# Mutating a nanobody against a Marinobacterium ribosomal subunit interface protein

The target was the ribosomal subunit interface protein from Marinobacterium.

Target sequence: MITAVMFRHGIENPEAMERIRSRLQRLESRSERIRRVDVVLDKVSYAGEPSLNYQCHISFRGTEKRDLDIYADKRQADMAIDDAFDRLNTALKSGLIRRMRKRR

Starting nanobody, numbered sequentially along the chain: QVQLVESGGGLVQTGDSLRLSCAASGRTSTIYYMGWFRQAPGKERELVAAIRWNDGSTYYADFAKGRFTISRDNAKNMLYLRMSSLKPEDTAVYYCAAFSIRRSGGDSEVSFYWGQGTQVTVSS

In silico complex, binder last:
């Protein structure tokens, strides 16, 4: 599994780096169907929203051209990271279940 | 681009102290953060202690507070972990890790480097 981890707008910190690393290690240990995972942590603002959020973007590239993009926005970096990886895990699990049902 | 070599592991008894060492070499100017991790059989690798390379700020896992001390020699690119009051539960392979950063504009690309690990065994 190839990985890249990026921080934008100078928000890098050791706790966020370790949290992402740990999540990637657990993801890799679960499946051989992963080609590449890119993780970007950013600080963003939206129109009509006065405060900034942390955004964790996971770009997942699986075997068999299965690509997923997850964007999680939270007030705290650790929450954005956790939400993004939890939603990725859920999406991967749901996709597997649907394929198994279709093969019947 | 960063090589890490641990030393100082071994077999000790409950209550003993032990000091682990880690030598960093290669492109060490990119190191942002170094730390010690451990992995016991059947368990996930977990952070023990970490130090931010620029300012020496430290972080400890709860189980390490009061018993373990992380330190560095910045001139020699050495990282240390002094472990005291060792317990059988501290038995693990201890890994040195370096998190390095390459900056481009406002972006920071992170790379993770690991040593091969050193075994610590604490007998009752």
């Amino acid at each position: 599994m190839i990985t890249a981890v990026m921080f934008r707008h100078g928000i890098e910190n050791p706790e966020a780096m370790e949290r992402i690393r740990s999540r990637l290690q657990r993801l890799e240990s679960r499946s051989e169907r992963i080609r590449r995972v890119d993780v970007v942590l950013d600080k963003v603002s939206y129109a009509g929203e006065p405060s900034l959020n942390y955004q964790c973007h996971i770009s997942f590239r699986g075997t068999e051209k299965r690509d997923l993009d997850i964007y999680a926005d939270k007030r705290q970096a650790d929450m954005a990271i956790d939400d993004a990886f939890d939603r990725l895990n859920t999406a991967l699990k749901s996709g597997l279940i649907r394929r198994m049902r279709k093969r019947r | 681009q960063v090589q890490l070599v641990e030393s100082g592991g071994g077999l000790v008894q409950t209550g003993d102290s032990l000091r682990l060492s880690c030598a960093a070499s290669g492109r060490t100017s990119t190191i942002y953060y170094m730390g010690w991790f451990r992995q016991a059989p059947g368990k996930e690798r977990e952070l023990v202690a970490a130090i931010r390379w620029n300012d020496g700020s430290t972080y400890y896992a709860d189980f390490a507070k009061g018993r373990f001390t992380i330190s560095r020699d910045n001139a020699k690119n050495m990282l240390y972990l002094r472990m005291s009051s060792l317990k059988p539960e501290d038995t693990a392979v201890y890994y040195c890790a370096a998190f390095s950063i390459r900056r481009s504009g406002g972006d920071s690309e992170v790379s993770f480097y690991w040593g091969q690990g050193t075994q610590v065994t604490v007998s009752s």

Every structure and binding effect described here was predicted by computer, and none was measured.

## Tyrosine 32 to arginine, aspartate 107 to glutamine

Changing the binder's tyrosine 32 to arginine and aspartate 107 to glutamine was predicted to impair binding, so the starting design remained the reference. Tyr32, in CDR1, had rested against target Pro14 and Met17, whereas arginine only grazed target Glu12. In CDR3, Gln107 still touched target Met6 and Arg8 but lacked the charge for aspartate's salt bridge to Arg8. The whole binder also shifted, and either mutation could have been responsible.

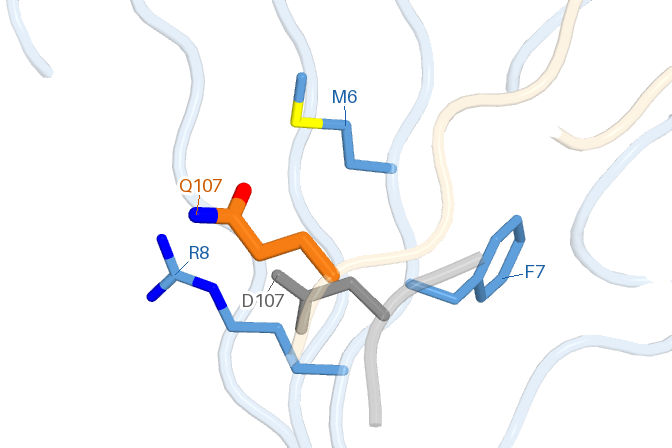
Binder aspartate 107 to glutamine, with the old side chain in gray, the new one in orange, and target Met6, Phe7 and Arg8 in blue. Each close-up shows one of several predicted models, with close polar atoms joined by dashes; the text follows the consensus of the predictions, so the two can differ.

## Tyrosine 32 to glutamine, valine 110 to alanine

The mutant combining tyrosine 32 to glutamine with valine 110 to alanine scored far below the reference and could not be placed reliably on the target. Binder Val110 had made a backbone hydrogen bond with target Val5 while its side chain nestled against Val5, Phe7 and Met17. Alanine would cover less of that greasy patch, perhaps compounding the loss of the tyrosine ring.

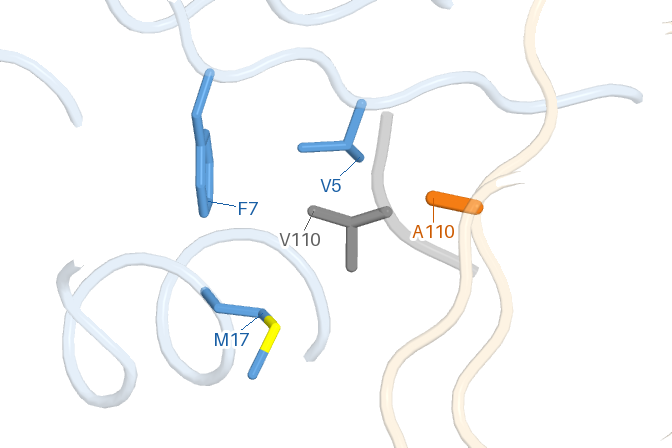
Binder valine 110 to alanine, beside target Val5, Phe7 and Met17.

## Tyrosine 33 to phenylalanine, aspartate 107 to glutamate

Tyrosine 33 to phenylalanine and aspartate 107 to glutamate gave a predicted gain, and both were carried forward. The ring at binder position 33 still met target Pro14, and the longer acid kept the salt bridge with target Arg8. Elsewhere, binder Tyr32 reached target Glu12, while binder Gly106 lost its backbone hydrogen bond to target His9. These small differences did not clearly explain the gain.

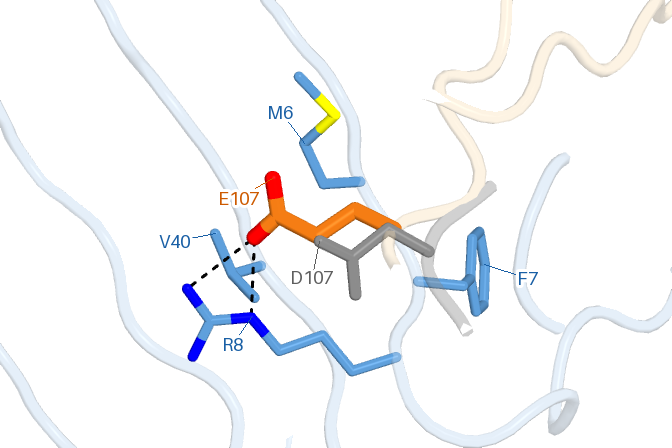
Binder aspartate 107 to glutamate, near target Met6, Phe7, Arg8 and Val40.

## Phenylalanine 99 to isoleucine

On its own, phenylalanine 99 to isoleucine had a strongly negative predicted effect. This CDR3 ring had lain against Met17 and Glu18 on the target's helix. Isoleucine touched target Pro14 and Met17 instead, and binder Tyr32 and Ile101 both lost contact with Met17. New framework contacts did not compensate. Being hydrophobic was apparently not enough here: the flat ring may have helped seat the neighboring side chains.

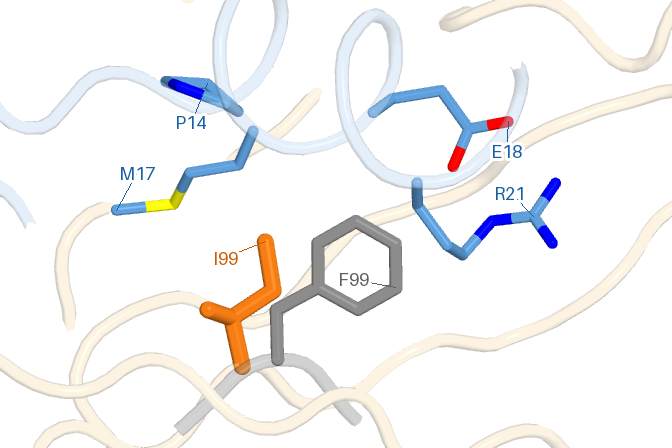
Binder phenylalanine 99 to isoleucine, facing target Pro14, Met17, Glu18 and Arg21.

## Phenylalanine 33 to tyrosine, phenylalanine 99 to tyrosine

Reverting phenylalanine 33 to tyrosine while changing phenylalanine 99 to tyrosine produced a predicted loss. Binder Tyr33 stayed on target Pro14, and binder Tyr99 touched target Met17 and Arg21 and hydrogen-bonded to Glu18. A hydroxyl entering an interface must give up bonds to water, so the new bond may not have paid for itself. The reversion at 33 could equally have been the cause.

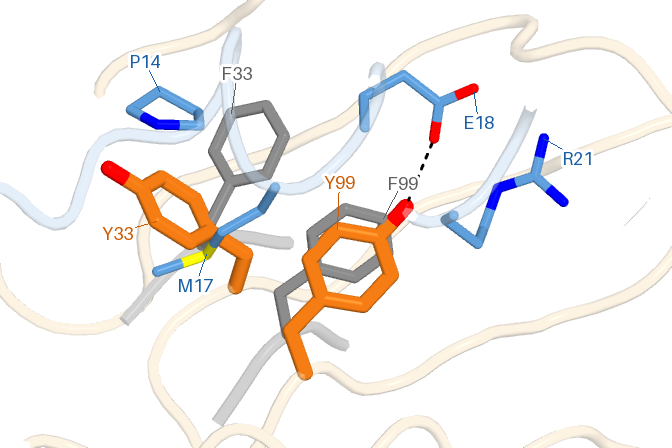
Binder phenylalanines 33 and 99 to tyrosine, with target Pro14, Met17, Glu18 and Arg21.

## Phenylalanine 33 to valine, valine 110 to tryptophan

Phenylalanine 33 to valine plus valine 110 to tryptophan was predicted to impair binding severely, and no trustworthy complex emerged. In the reference, binder Val110 sat against target Val5, Phe7 and Met17, right where the two backbones paired. Tryptophan may have been too bulky for that space, although shrinking the side chain on target Pro14 could also have contributed.

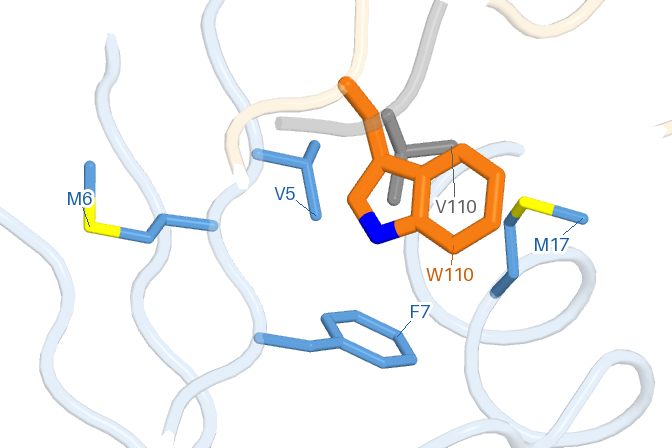
Binder valine 110 to tryptophan, with target Val5, Met6, Phe7 and Met17.

## Isoleucine 101 to leucine, glutamate 107 to aspartate

With isoleucine 101 to leucine and glutamate 107 to aspartate, the mutant scored below the reference. Binder Ile101 had touched both Glu12 and Met17 of the target, but leucine, which branches farther from the backbone, kept only Glu12. Binder Asp107 preserved glutamate's contacts, including the salt bridge to target Arg8. The missing methionine contact was therefore the more visible suspect, though it was not tested alone.

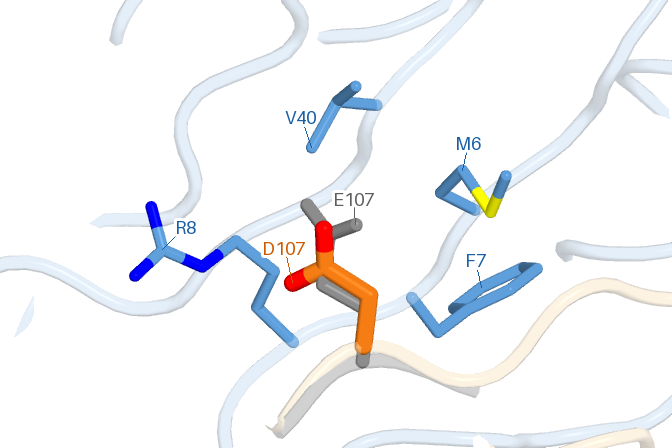
Binder glutamate 107 to aspartate, near target Met6, Phe7, Arg8 and Val40.

## Phenylalanine 99 to tryptophan, isoleucine 101 to methionine

Phenylalanine 99 to tryptophan and isoleucine 101 to methionine brought a large predicted loss. The bigger ring traded target Glu18 for Pro14, and binder Met101 did not keep isoleucine's contact with target Met17. Farther away, binder Val110 stopped packing against target Val5, and binder Glu44 left target Arg26. This suggested that reshaping the cluster around Met17 had disturbed the wider fit.

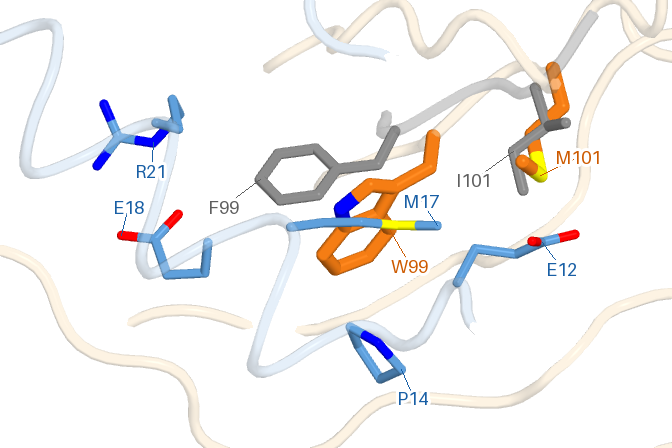
Binder phenylalanine 99 to tryptophan and isoleucine 101 to methionine, with target Glu12, Pro14, Met17, Glu18 and Arg21.

## Phenylalanine 33 to leucine, glutamate 109 to isoleucine

For phenylalanine 33 to leucine with glutamate 109 to isoleucine, the predicted effect was positive, and this mutant became the reference. The partners stayed the same: binder Leu33 met target Pro14, and binder Ile109 met target Met6. Isoleucine favors extended backbones and plausibly made a better neighbor for methionine than a charged glutamate had. Leucine also suited the nonpolar proline ring, so neither mutation could take sole credit.

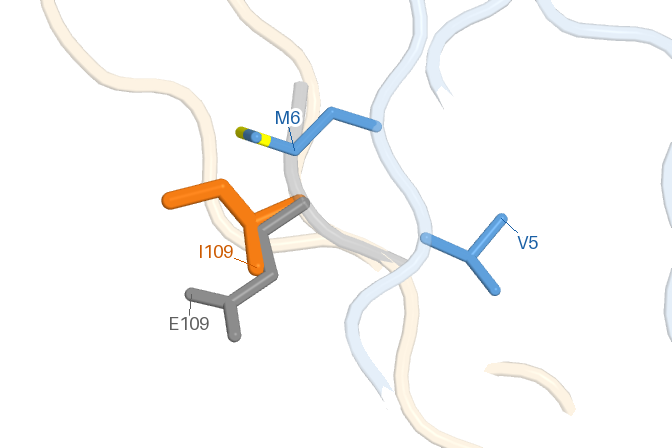
Binder glutamate 109 to isoleucine, alongside target Val5 and Met6.

## Tyrosine 32 to aspartate, glycine 106 to aspartate

Mutating tyrosine 32 to aspartate and glycine 106 to aspartate left the design scoring far below the reference, with its placement uncertain. In the reference, binder Tyr32 lay across target Glu12, Asn13, Pro14 and Met17 and hydrogen-bonded to the Glu12 backbone. Aspartate would offer less surface and bring a negative charge near that glutamate. Binder Gly106 had only skimmed the target, but its flexibility may have mattered.

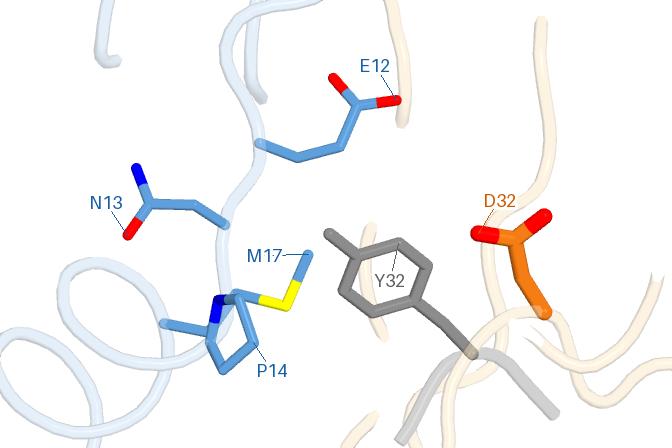
Binder tyrosine 32 to aspartate, with target Glu12, Asn13, Pro14 and Met17.

## Tyrosine 32 to leucine, tyrosine 59 to glutamine

Tyrosine 32 to leucine together with tyrosine 59 to glutamine was predicted to impair binding greatly. Of the target residues that Tyr32 had covered, leucine reached only Glu12. In CDR2, Gln59 stayed on target Pro14 and added a hydrogen bond to Glu15, but binder Phe99 lost target Glu18 and Arg21. Binder Arg45 also came close to Arg21, a probably unfavorable meeting of positive charges.

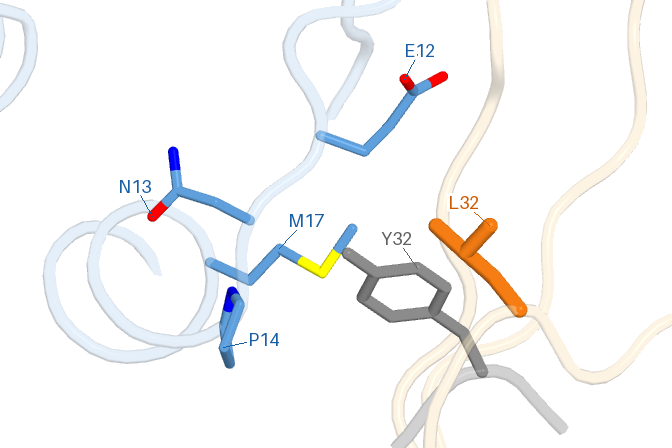
Binder tyrosine 32 to leucine, with target Glu12, Asn13, Pro14 and Met17.

## Tyrosine 32 to histidine, phenylalanine 99 to tyrosine

Pairing tyrosine 32 to histidine with phenylalanine 99 to tyrosine had a sharply negative predicted effect. The modelled complex was too doubtful to read new contacts from. Both original rings had leaned on target Met17, and both replacements were more polar, so keeping aromatic character alone seemed insufficient around that methionine.

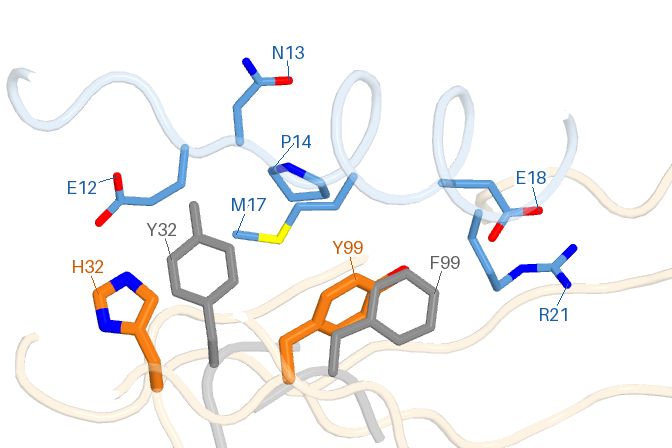
Binder tyrosine 32 to histidine and phenylalanine 99 to tyrosine, with target residues including Glu12, Pro14, Met17 and Arg21.

## Tyrosine 32 to serine, phenylalanine 112 to leucine

Tyrosine 32 to serine and phenylalanine 112 to leucine led to a large predicted loss, without a dependable binding arrangement. Binder Phe112 had spanned Val5 on the target's strand and Arg21 on its helix, while binder Tyr32 had covered the start of that helix. The smaller replacements probably left too little surface to hold these areas.

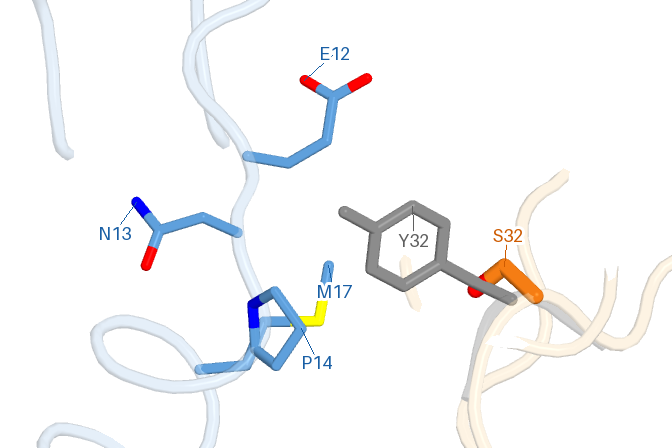
Binder tyrosine 32 to serine, overlaid on the reference pose beside target Glu12, Asn13, Pro14 and Met17.

## Valine 110 to tyrosine, phenylalanine 112 to glutamine

The mutant carrying valine 110 to tyrosine and phenylalanine 112 to glutamine scored far below the reference and found no convincing position on the target. Both original side chains had given target Val5 a nonpolar neighbor. Tyrosine may have crowded the paired backbones, while glutamine would have put a polar amide in place of a broad ring.

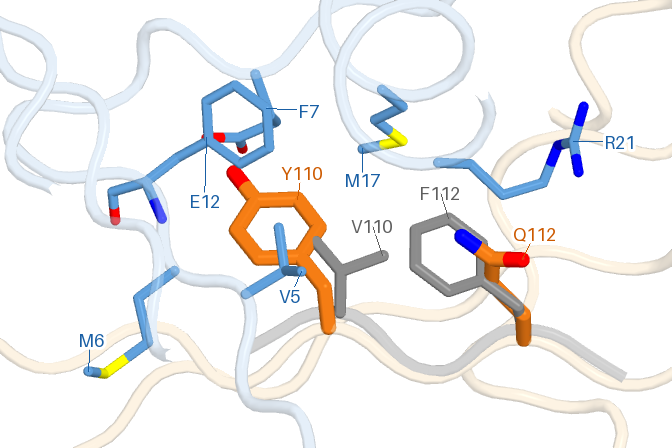
Binder valine 110 to tyrosine and phenylalanine 112 to glutamine, overlaid on the reference pose near target Val5, Phe7, Met17 and Arg21.

## Tyrosine 32 to phenylalanine, valine 110 to leucine

Tyrosine 32 to phenylalanine with valine 110 to leucine was predicted to weaken binding drastically, leaving the new contacts unresolved. Phenylalanine lacked the hydroxyl that presumably bonded to the backbone of target Glu12. Leucine, longer than valine and differently branched, may have fitted poorly against target Val5, Phe7 and Met17. Chemically mild substitutions thus carried a heavy combined cost.

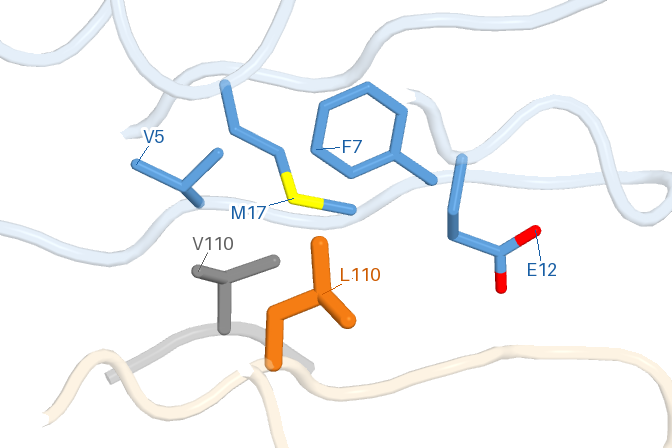
Binder valine 110 to leucine, with target Val5, Phe7, Glu12 and Met17.

## Glycine 106 to serine, phenylalanine 112 to glycine

For glycine 106 to serine and phenylalanine 112 to glycine, the predicted effect was strongly negative, and the binder's position was unclear. Glycine at 112 removed the entire side chain that had met target Val5 and Arg21. That seemed the likelier cause, although serine at 106 could have restricted the CDR3 loop near target His9.

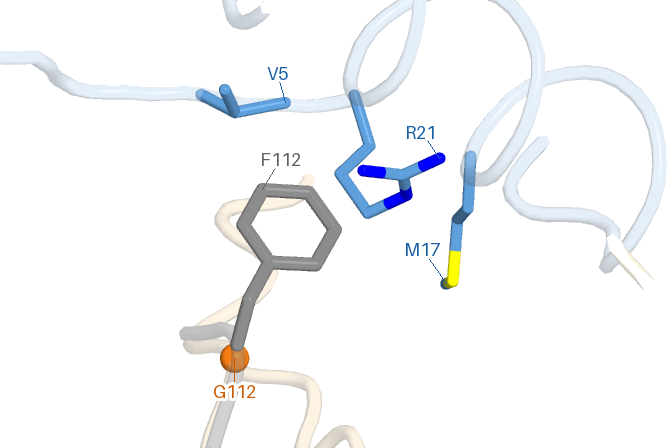
Binder phenylalanine 112 to glycine, superimposed on the reference pose with target Val5, Met17 and Arg21.

## Serine 108 to threonine, isoleucine 109 to leucine

Serine 108 to threonine plus isoleucine 109 to leucine caused a large predicted loss and yielded no reliable structure of the complex. Binder Ser108 had paired with the backbone of target Phe7 and hydrogen-bonded to Glu12. Threonine's extra methyl might have upset that geometry, and leucine might have supported the extended backbone beside target Met6 less well than isoleucine.

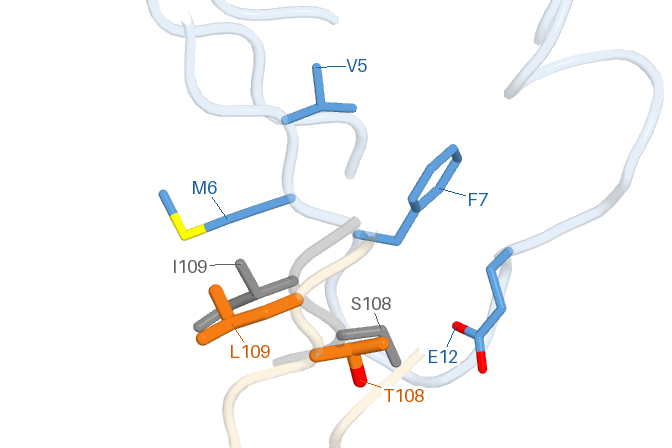
Binder serine 108 to threonine and isoleucine 109 to leucine, superimposed on the reference pose with target Val5, Met6, Phe7 and Glu12.

## Glutamate 107 to aspartate

Glutamate 107 to aspartate, this time alone, was predicted to improve binding and was kept. The shorter acid retained the salt bridge with target Arg8 and touched Met6, which glutamate no longer did in the reference. Binder Tyr32 lost its hydrogen bond to the backbone of target Glu12, so that bond appeared dispensable. The result hinted that the mutations at 33 and 101 had driven the earlier outcomes involving these two acids, though the surrounding sequences differed.

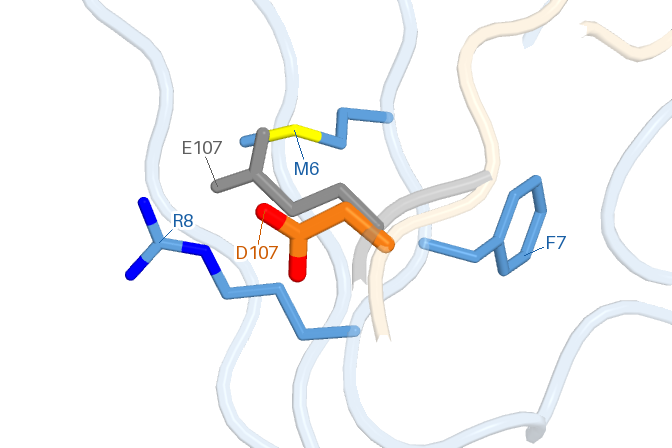
Binder glutamate 107 to aspartate, beside target Met6, Phe7 and Arg8.

## Isoleucine 101 to tyrosine, isoleucine 109 to glutamate

With isoleucine 101 to tyrosine and isoleucine 109 to glutamate, the mutant scored far below the new reference and had no well-defined fit. Tyrosine may have been too large for isoleucine's place against target Glu12 and Met17, while glutamate returned a charge to the position facing the target's nonpolar Met6.

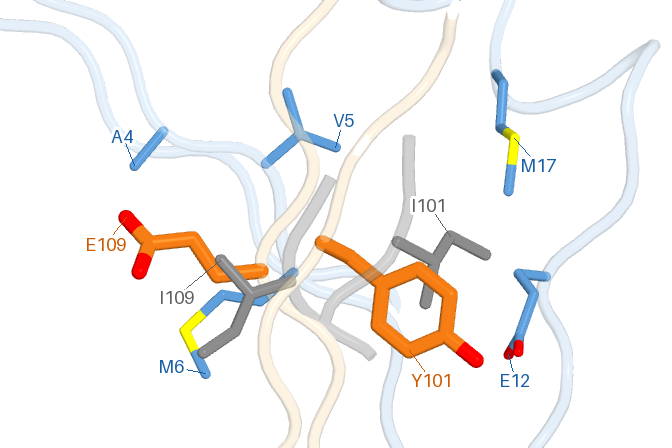
Binder isoleucine 101 to tyrosine and isoleucine 109 to glutamate, with target Ala4, Val5, Met6, Glu12 and Met17.

## What this target wants from a binder

The best design scored far above the start and had a confidently predicted interface. Its only net mutations were tyrosine 33 to leucine and glutamate 109 to isoleucine, since position 107 had returned to aspartate.

Final sequence: QVQLVESGGGLVQTGDSLRLSCAASGRTSTIYLMGWFRQAPGKERELVAAIRWNDGSTYYADFAKGRFTISRDNAKNMLYLRMSSLKPEDTAVYYCAAFSIRRSGGDSIVSFYWGQGTQVTVSS

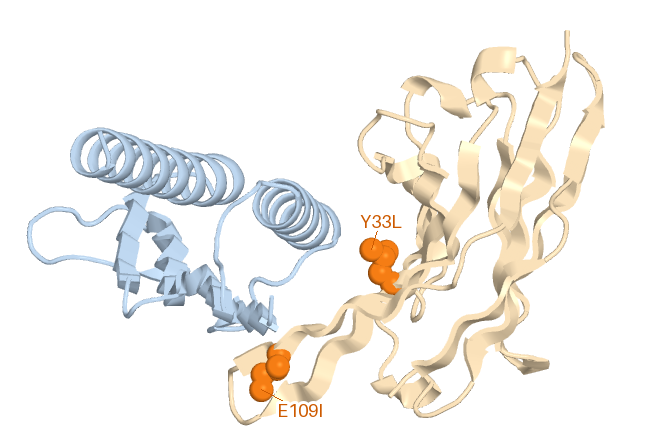
The final complex, with the target in pale blue, the binder in pale orange, and binder Leu33 and Ile109 as orange spheres.

The predictions favored a CDR3 running along the target's strand and adjoining loop, with binder Gly106, Ser108 and Val110 making backbone hydrogen bonds to target His9, Phe7 and Val5. The preferred side chains there were a short acid at 107 for target Arg8, a nonpolar isoleucine at 109 for target Met6, and a compact valine at 110.

Around the target's helix, they favored nonpolar cover: binder Tyr32, Phe99 and Ile101 on target Met17, binder Leu33 on target Pro14, and binder Phe112 linking target Val5 and Arg21. Binder Arg103 and Glu44, never mutated, added salt bridges to target Glu12 and Arg26.

The predictions argued against replacing the binder's rings at 32, 99 and 112, resizing Val110, reshaping Ile101 or Ser108, and neutralizing position 107. Most of those warnings came from paired mutations, so the case for Phe99 was the most direct. Mutants that gained a hydrogen bond while disturbing the existing packing still scored below their reference.